# Fitting a nanobody to a bacterial pyrophosphokinase

The target was 2-amino-4-hydroxy-6-hydroxymethyldihydropteridine pyrophosphokinase, a folate biosynthesis enzyme from Nitrosomonadaceae. The site centred on a helix, a neighbouring strand and the loop joining them.

Target sequence: MLQTDTQYNTAYIALGSNLDNPCEQISSAYLEIDALPGTSLIQHSSLYKSAPIAQQKQPDYINAVAKITTVLTPLELLDTLLSIELQHGRVREYRNAPRTLDLDILLYGAMQINSSHLTIPHPRMIQRAFVLQPLMEISPDCCIPGHGKISQLVVACSDQVISRLNYS

Starting nanobody: QLQLVESGGGLVQAGGSLRLSCTASGSTDSMGWFRQGPGKEREFVAYIAGASGSIYYADSVKGRFTISRDNAKNTLYLQMNSLKSEDTAVYYCAAKNLLSRTGFVWGKGTRVTVSS

Predicted structure:
């Protein structure tokens, strides 16, 4: 009989980048996520491009969502993702340079967590097309705890400009 | 408990080819090749994510090395073509299983020496 204290959970990670070759930053992050202990990358979305807010002069954002299985706890997973971000966000020459990679935990099983260190479902995900569209691509039947089915939530963001990329 | 056995290393002239093999004693998820050159830290070479099937290469080997696996034989391969002196290293097979909370299991390595 298999050992009962070994348990894995499905989780979803949002990936974002707008600096230093964003598509390659995200592709490198997929490898780093799969390589985490007790963690396997199951699937990832296409890359999506969104325009920055009109009042800000920034490069377009590239976003994706990854589906994983993991035996790491939510806090352990958060710590590993922060380490990956640090590896990607190294400052070259000047202070306050934007981070080259953002990794956020969107969902962790059906859990709802609201602590000072971590909020799951991610508190802003239901308002962002650049999260909901990629998530719907890989999990069209997803139900976000406390908020409902993704198919309904994505309609509420239909006014946000976003496009799918064909990156390989 | 999982054990990895590499083979296929040796001495080869620059421009030559070698094929490395790594046989796993049990079930694996993701597998990859890493290497450690003289006086250097261990570095990533090539990797296959088990569930997604995605394949990754270090920039230094893209176009020259090909990773593959035969799941029926529990064997990972690395075809190394157009070898250069900087490819000289001990090559390590690495594998992991999702059910384990530990990271990679490592083989003992196989030495590749590329002579100029």
């Amino acid at each position: 009989m298999l050992q009962t204290d070994t348990q894995y959970n499905t989780a979803y990670i949002a990936l974002g980048s707008n600096l230093d070759n964003p598509c390659e930053q995200i592709s490198s992050a997929y490898l780093e996520i799969d390589a985490l202990p007790g963690t396997s990358l199951i699937q990832h979305s296409s890359l999506y491009k969104s325009a920055p807010i009109a009042q800000q002069k920034q490069p377009d954002y590239i976003n994706a969502v990854a589906k994983i299985t993991t035996v790491l706890t939510p806090l352990e997973l958060l710590d590993t993702l922060l380490s990956i971000e640090l590896q990607h966000g190294r400052v070259r020459e000047y202070r306050n340079a934007p981070r080259t990679l953002d990794l956020d935990i969107l969902l962790y099983g059906a859990m709802q967590i609201n602590s000072s260190h971590l909020t799951i479902p991610h508190p802003r995900m239901i308002q962002r097309a650049f999260v909901l569209q990629p998530l719907m691509e890989i999990s069209p039947d997803c139900c976000i705890p406390g908020h409902g089915k993704i198919s309904q939530l994505v309609v509420a963001c239909s006014d946000q400009v976003i496009s799918r990329l064909n990156y390989s | 408990q999982l054990q990895l056995v590499e083979s296929g290393g040796g001495l080869v002239q620059a421009g030559g080819s070698l094929r490395l093999s790594c046989t796993a004693s049990g079930s694996t998820d993701s597998m990859g090749w890493f290497r450690q050159g003289p006086g250097k830290e261990r570095e990533f070479v090539a990797y296959i994510a088990g569930a997604s099937g995605s394949i990754y290469y270090a920039d230094s080997v893209k176009g020259r090395f090909t990773i593959s696996r035969d799941n029926a034989k529990n064997t990972l391969y690395l075809q190394m073509n157009s070898l250069k002196s900087e490819d000289t290293a001990v090559y390590y097979c690495a594998a992991k299983n999702l059910l384990s909370r530990t990271g990679f299991v490592w083989g003992k390595g196989t030495r590749v020496t590329v002579s100029s």

All structures and outcomes here came from computational predictions of the interface, not from measurements. Numbering is sequential along each chain, rather than by an antibody scheme. Every substitution was made in the nanobody, on the best design so far, called the parent sequence.

## The helix end and the adjoining strand

The first design, S to D at position 30 with K to R at position 96, was a predicted setback. Binder S30 had hydrogen-bonded to target D34, and binder K96 to the target backbone at D34, L36 and T39. The variant could not be placed reliably. Repulsion between aspartates or arginine's broader tip could have been responsible.

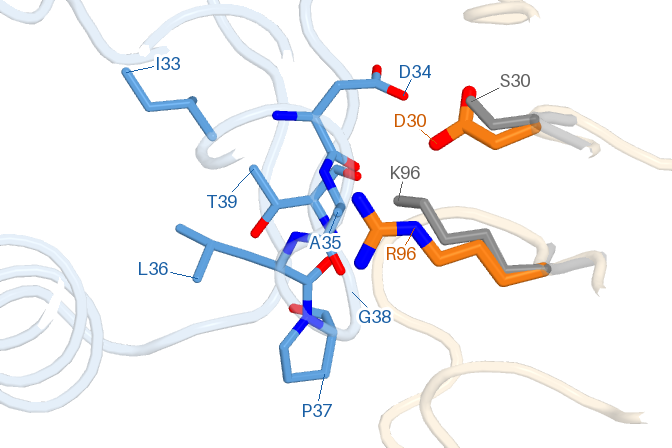
S to D at position 30 and K to R at position 96, overlaid on the parent pose, with old side chains gray, new ones orange and target residues I33 to T39 blue. Each close-up shows one of several predicted models, with close polar atoms joined by dashes; the text goes by what most predictions agree on, which may be fewer bonds.

Computed scoring placed S to Y at position 52 far below the parent sequence. The serine had only grazed target L41 and I42, and tyrosine left the binding mode uncertain. There may have been too little room for a ring.

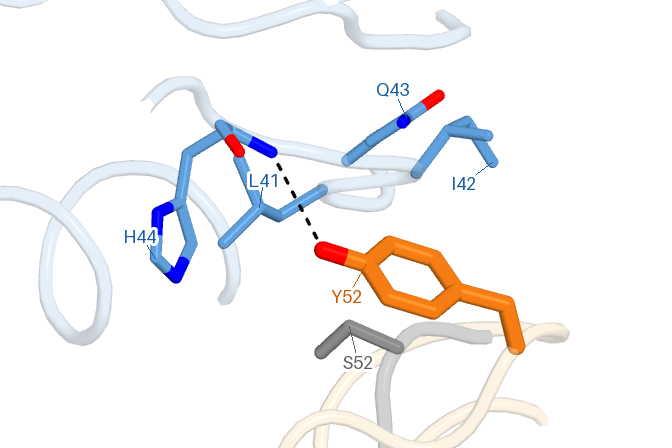
S to Y at position 52, beside target L41 to H44.

With S to G at position 52 and S to D at position 100, predicted affinity sank far below the parent's. Binder S100 had just brushed target G38. No dependable complex emerged, so glycine's flexibility and aspartate's charge both remained suspects.

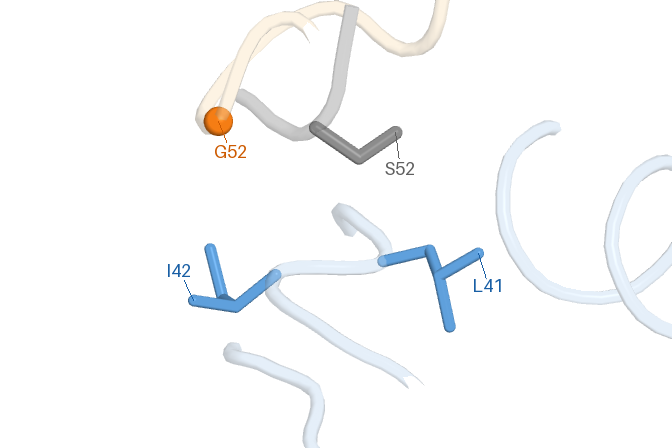
S to G at position 52, beside target L41 and I42.

Pairing S to P at position 52 with S to T at position 100 was likely a large setback. Two light contacts gave way to an unresolved interface. Proline may have distorted the binder's loop, though its effect was not isolated.

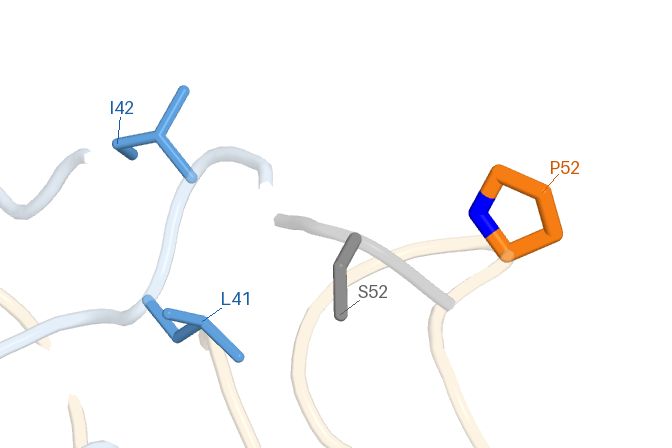
S to P at position 52, overlaid on the parent pose near target L41 and I42.

K to S at position 96 scored far below the parent in the predictions. Lysine's amine had bonded to the target backbone where the helix ends, a place where exposed carbonyls generally welcome positive charge. Serine, which gave no trustworthy pose, was probably too short to reach.

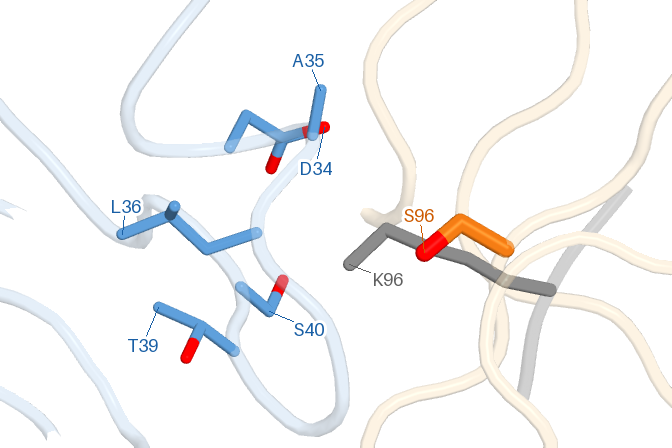
K to S at position 96, overlaid on the parent pose near target D34, L36 and T39.

For S to F at position 100 with T to I at position 102, expected affinity dropped steeply. The original residues had skimmed target G38 and P37, respectively. Those faint contacts did not explain why the greasier pair lacked a convincing fit.

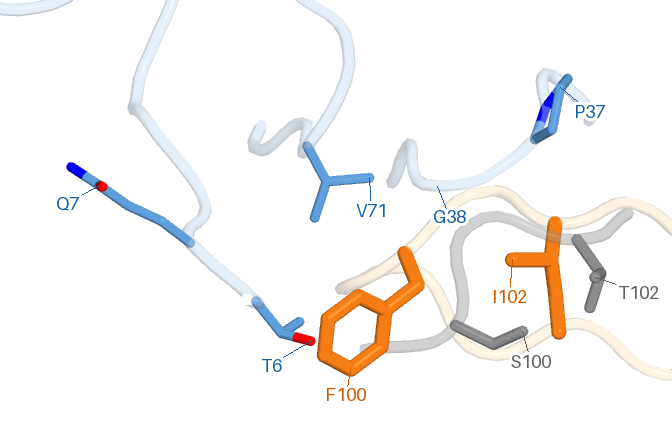
S to F at position 100 and T to I at position 102, overlaid on the parent pose near target P37 and G38.

## Either side of the target loop

D to E at position 29 with F to L at position 104 was a large predicted improvement. Binder E29 kept aspartate's hydrogen bond to target S40, despite lying near the like charge of target D34. Leucine rested against target A35, as phenylalanine had.

Elsewhere, binder A51, K96 and L98 lost contacts with target I42, L36 and S40, respectively. Glutamate's reach or leucine's smaller bulk may have seated the binder better, but the contacts did not explain the gain, and neither substitution was tried alone. Both were carried forward in the new parent sequence.

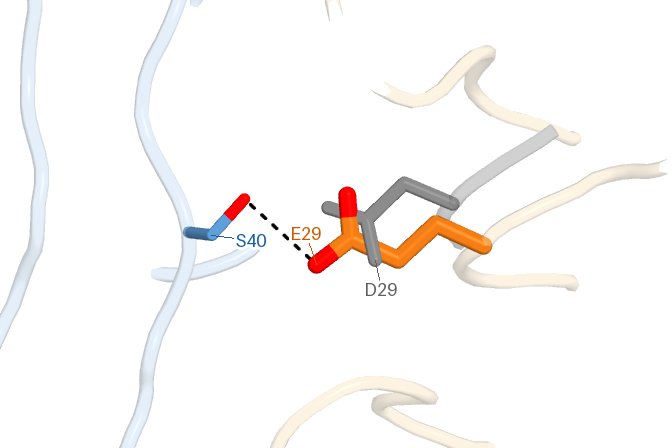
D to E at position 29, beside target S40.

Scoring put S to T at position 52 with T to E at position 102 far below this parent in predicted binding. Binder S52 had packed against target I42, while binder T102 grazed target P37. With the variant's placement uncertain, either threonine's branch or the added charge could have been at fault.

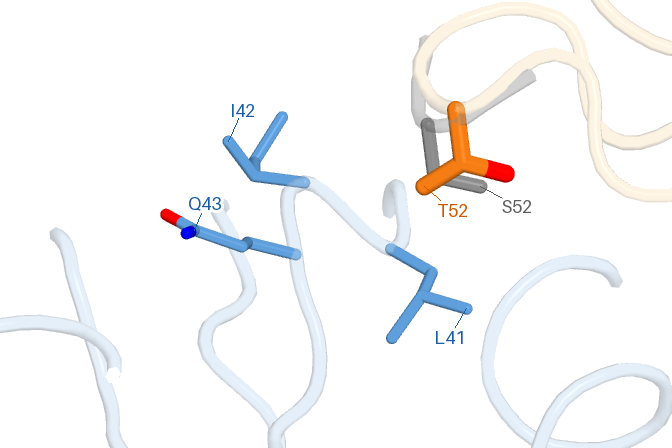
S to T at position 52, beside target L41, I42 and Q43.

## The helix face

With S to R at position 30 and Y to H at position 56, modelled affinity fell far below the parent's. Binder S30 had bonded to target D34, and binder Y56 had covered target S27, Y30 and L31. No clear arrangement replaced these contacts. Arginine's bulk may have outweighed its complementary charge, or histidine may have been too polar.

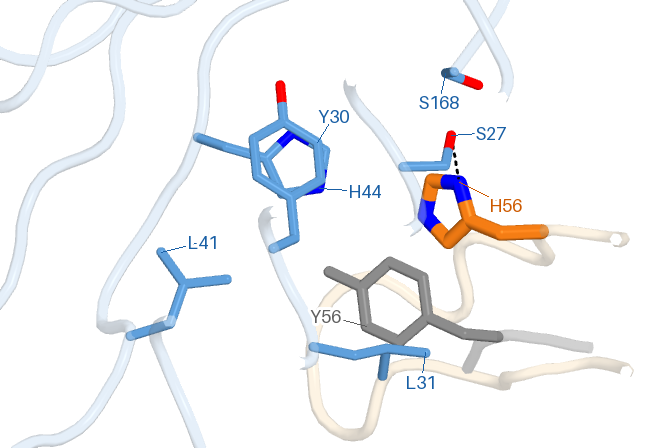
Y to H at position 56, near target S27, Y30 and L31.

S to H at position 30 with A to R at position 49 was likely a major setback. Both small originals had touched target D34, serine by a hydrogen bond and alanine by packing. The larger pair could not be positioned with confidence, perhaps because of crowding.

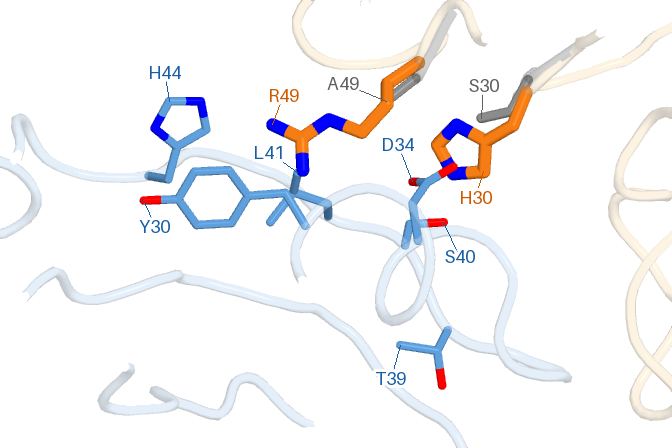
S to H at position 30 and A to R at position 49, overlaid on the parent pose near target Y30, D34 and L41.

The calculations ranked Y to R at position 56 far beneath the parent. Tyrosine's ring had lain against a largely nonpolar patch including target Y30 and L31. Arginine yielded no reliable geometry, and its flexible, charged side chain probably suited that surface poorly.

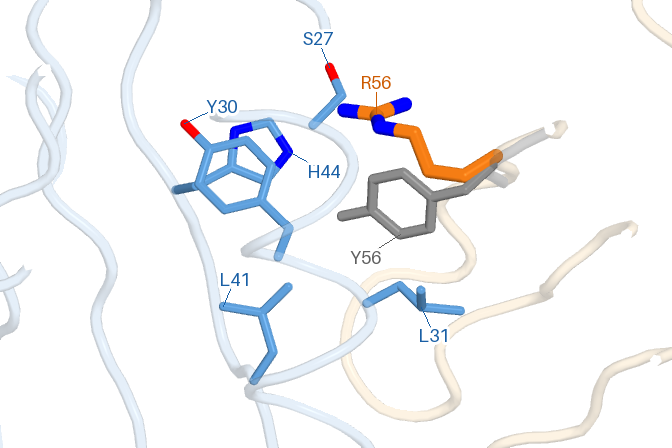
Y to R at position 56, overlaid on the parent pose near target S27, Y30 and L31.

After A to F at position 49, predicted affinity dropped sharply. Alanine's methyl group had sat against target D34, whereas the variant had no well-defined pose. Together with the arginine design, this suggested a space too tight for large side chains.

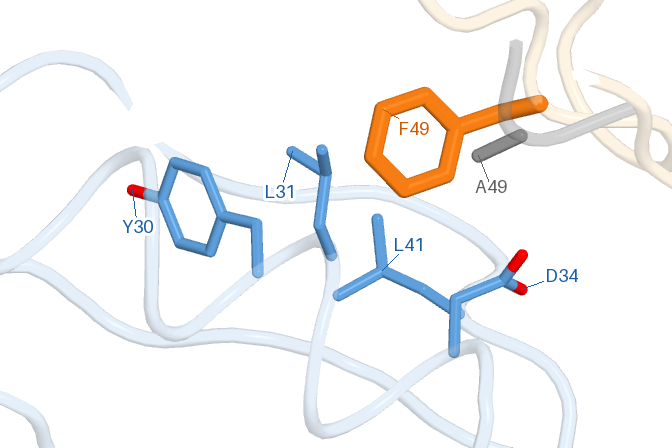
A to F at position 49, near target Y30, L31 and D34.

Y to F at position 56 was a predicted improvement. The ring stayed on target S27 and Y30 but traded target L31 for L41, while binder F34 gained a contact with target L31. Removing the hydroxyl may have let the ring settle more comfortably among nonpolar neighbours. This design became the parent sequence.

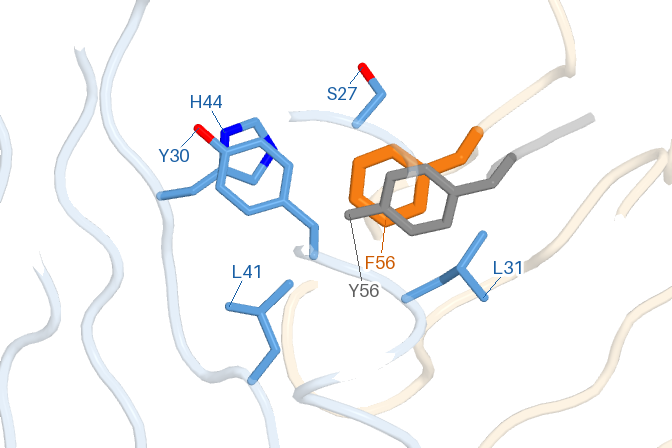
Y to F at position 56, near target S27, Y30, L31 and L41.

## The strand edge and the loop rim

Computed scoring left S to Y at position 54 with G to V at position 103 far below the parent. Binder S54 had hydrogen-bonded to target H44. Tyrosine bonded to that residue's backbone and packed against target L41, Q43 and H44, while valine lost glycine's light touch on target A35 and P37.

Binder K62 gained a salt bridge to target E24, but binder F34 left target L31, and binder S52 lost the packing and backbone hydrogen bond it had by then formed with target L41. Those losses may have outweighed the additions.

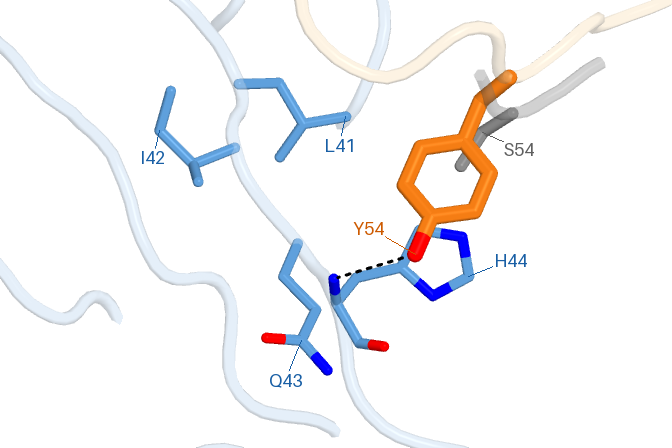
S to Y at position 54, beside target L41 to H44.

With A to V at position 51 and G to R at position 103, expected affinity sank far below the parent's. Glancing contacts became firmer, with valine on target I42 and arginine on target P37. However, binder F34 and A49 came away from target L31 and D34, respectively, suggesting that extra bulk disturbed the fit on the helix.

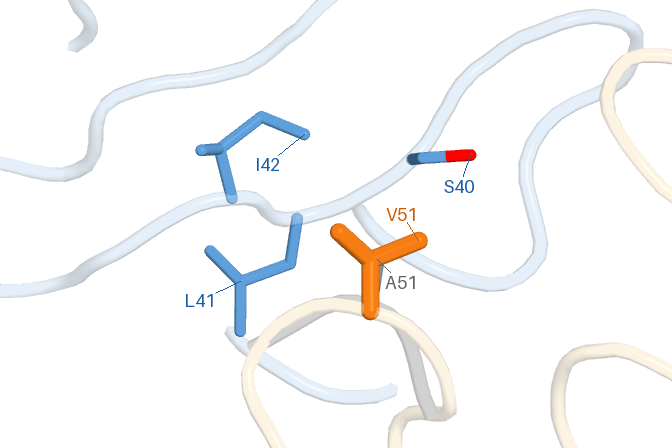
A to V at position 51, beside target S40, L41 and I42.

S to I at position 52 was likely a large setback. Serine had nestled against target L41 and I42, pairing its backbone with that of L41. Isoleucine produced no credible pose despite these hydrophobic neighbours, perhaps because it obstructed that close approach.

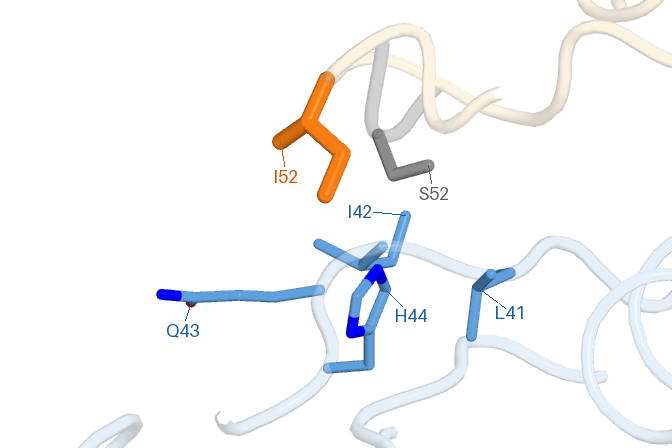
S to I at position 52, beside target L41 to H44.

The predictions placed G to A at position 103 below the parent. Alanine brushed target A35 and P37 as glycine had. Binder K96 regained its bond to the backbone of target L36, and binder R101 reached target Y8, so the contacts did not explain the decline. The binder's loop may have needed glycine's backbone freedom.

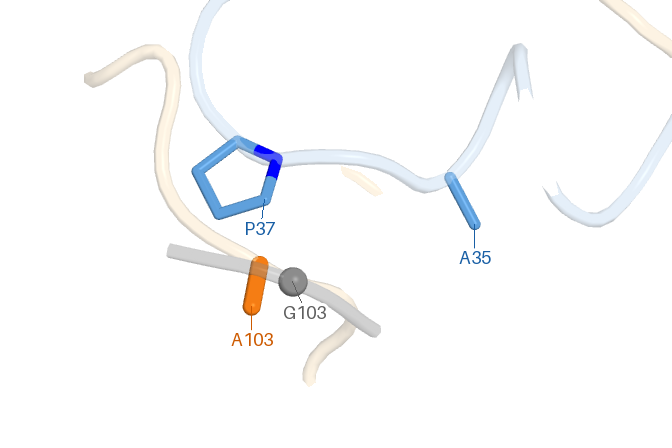
G to A at position 103, near target A35 and P37.

For S to T at position 30 with S to F at position 52, computed affinity fell far below the parent's. The serines had bonded to target D34 and the backbone of target L41, respectively, and the variant's orientation was unresolved. Threonine kept a hydroxyl, but added bulk at either position could have interfered.

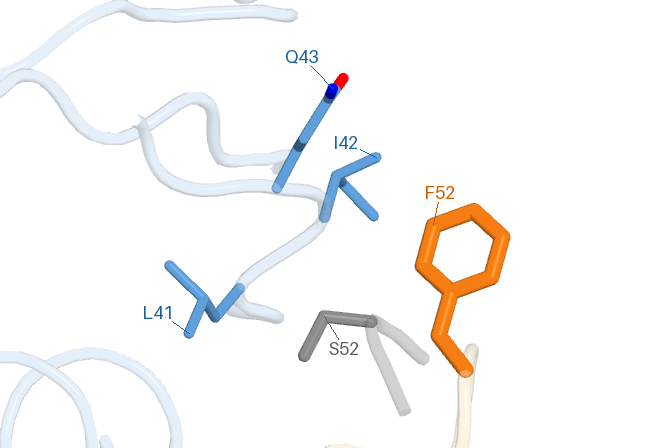
S to F at position 52, overlaid on the parent pose near target L41, I42 and Q43.

## The whole interface

The best design carried D to E at position 29, Y to F at position 56 and F to L at position 104. It ranked far above the start in predicted binding, with moderate confidence in its modelled interface.

Final sequence: QLQLVESGGGLVQAGGSLRLSCTASGSTESMGWFRQGPGKEREFVAYIAGASGSIFYADSVKGRFTISRDNAKNTLYLQMNSLKSEDTAVYYCAAKNLLSRTGLVWGKGTRVTVSS

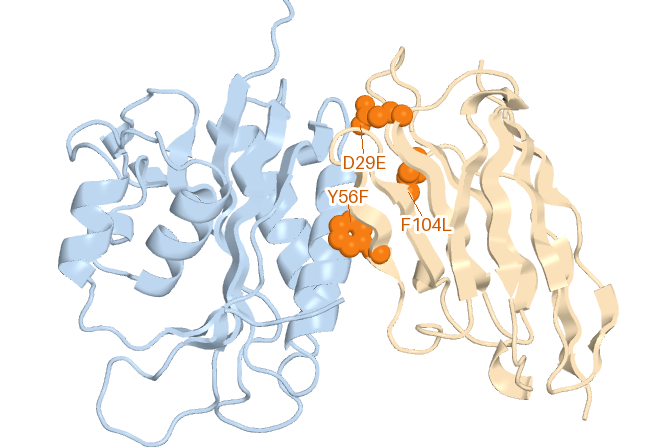
The final complex, with the target pale blue, the binder pale orange and side chains that differ from the start as orange spheres.

The predictions favored aromatic cover for the target's nonpolar patch around Y30, L31 and L41, supplied by binder F34, F44, Y47 and F56. At position 56, phenylalanine was preferred to tyrosine, and strongly to arginine. Target D34 took hydrogen bonds from binder S30 and Y47, with the small A49 alongside, while binder K96 reached the backbone at the helix end.

Along the strand, binder E29, S52 and S54 bonded to target S40, L41 and H44, respectively. E29 was favored as a pair with binder L104, which lay on target A35. At the periphery, binder D59 and K62 bonded to target Y167, and binder R101 rested on target V71.

The predictions argued against enlarging binder A49, shortening K96, or replacing S52 or G103. Changes at binder positions 30, 100 and 102 also fared poorly, though always alongside another substitution. Overall, they favored small residues where the chains came close, even over larger ones that added contacts.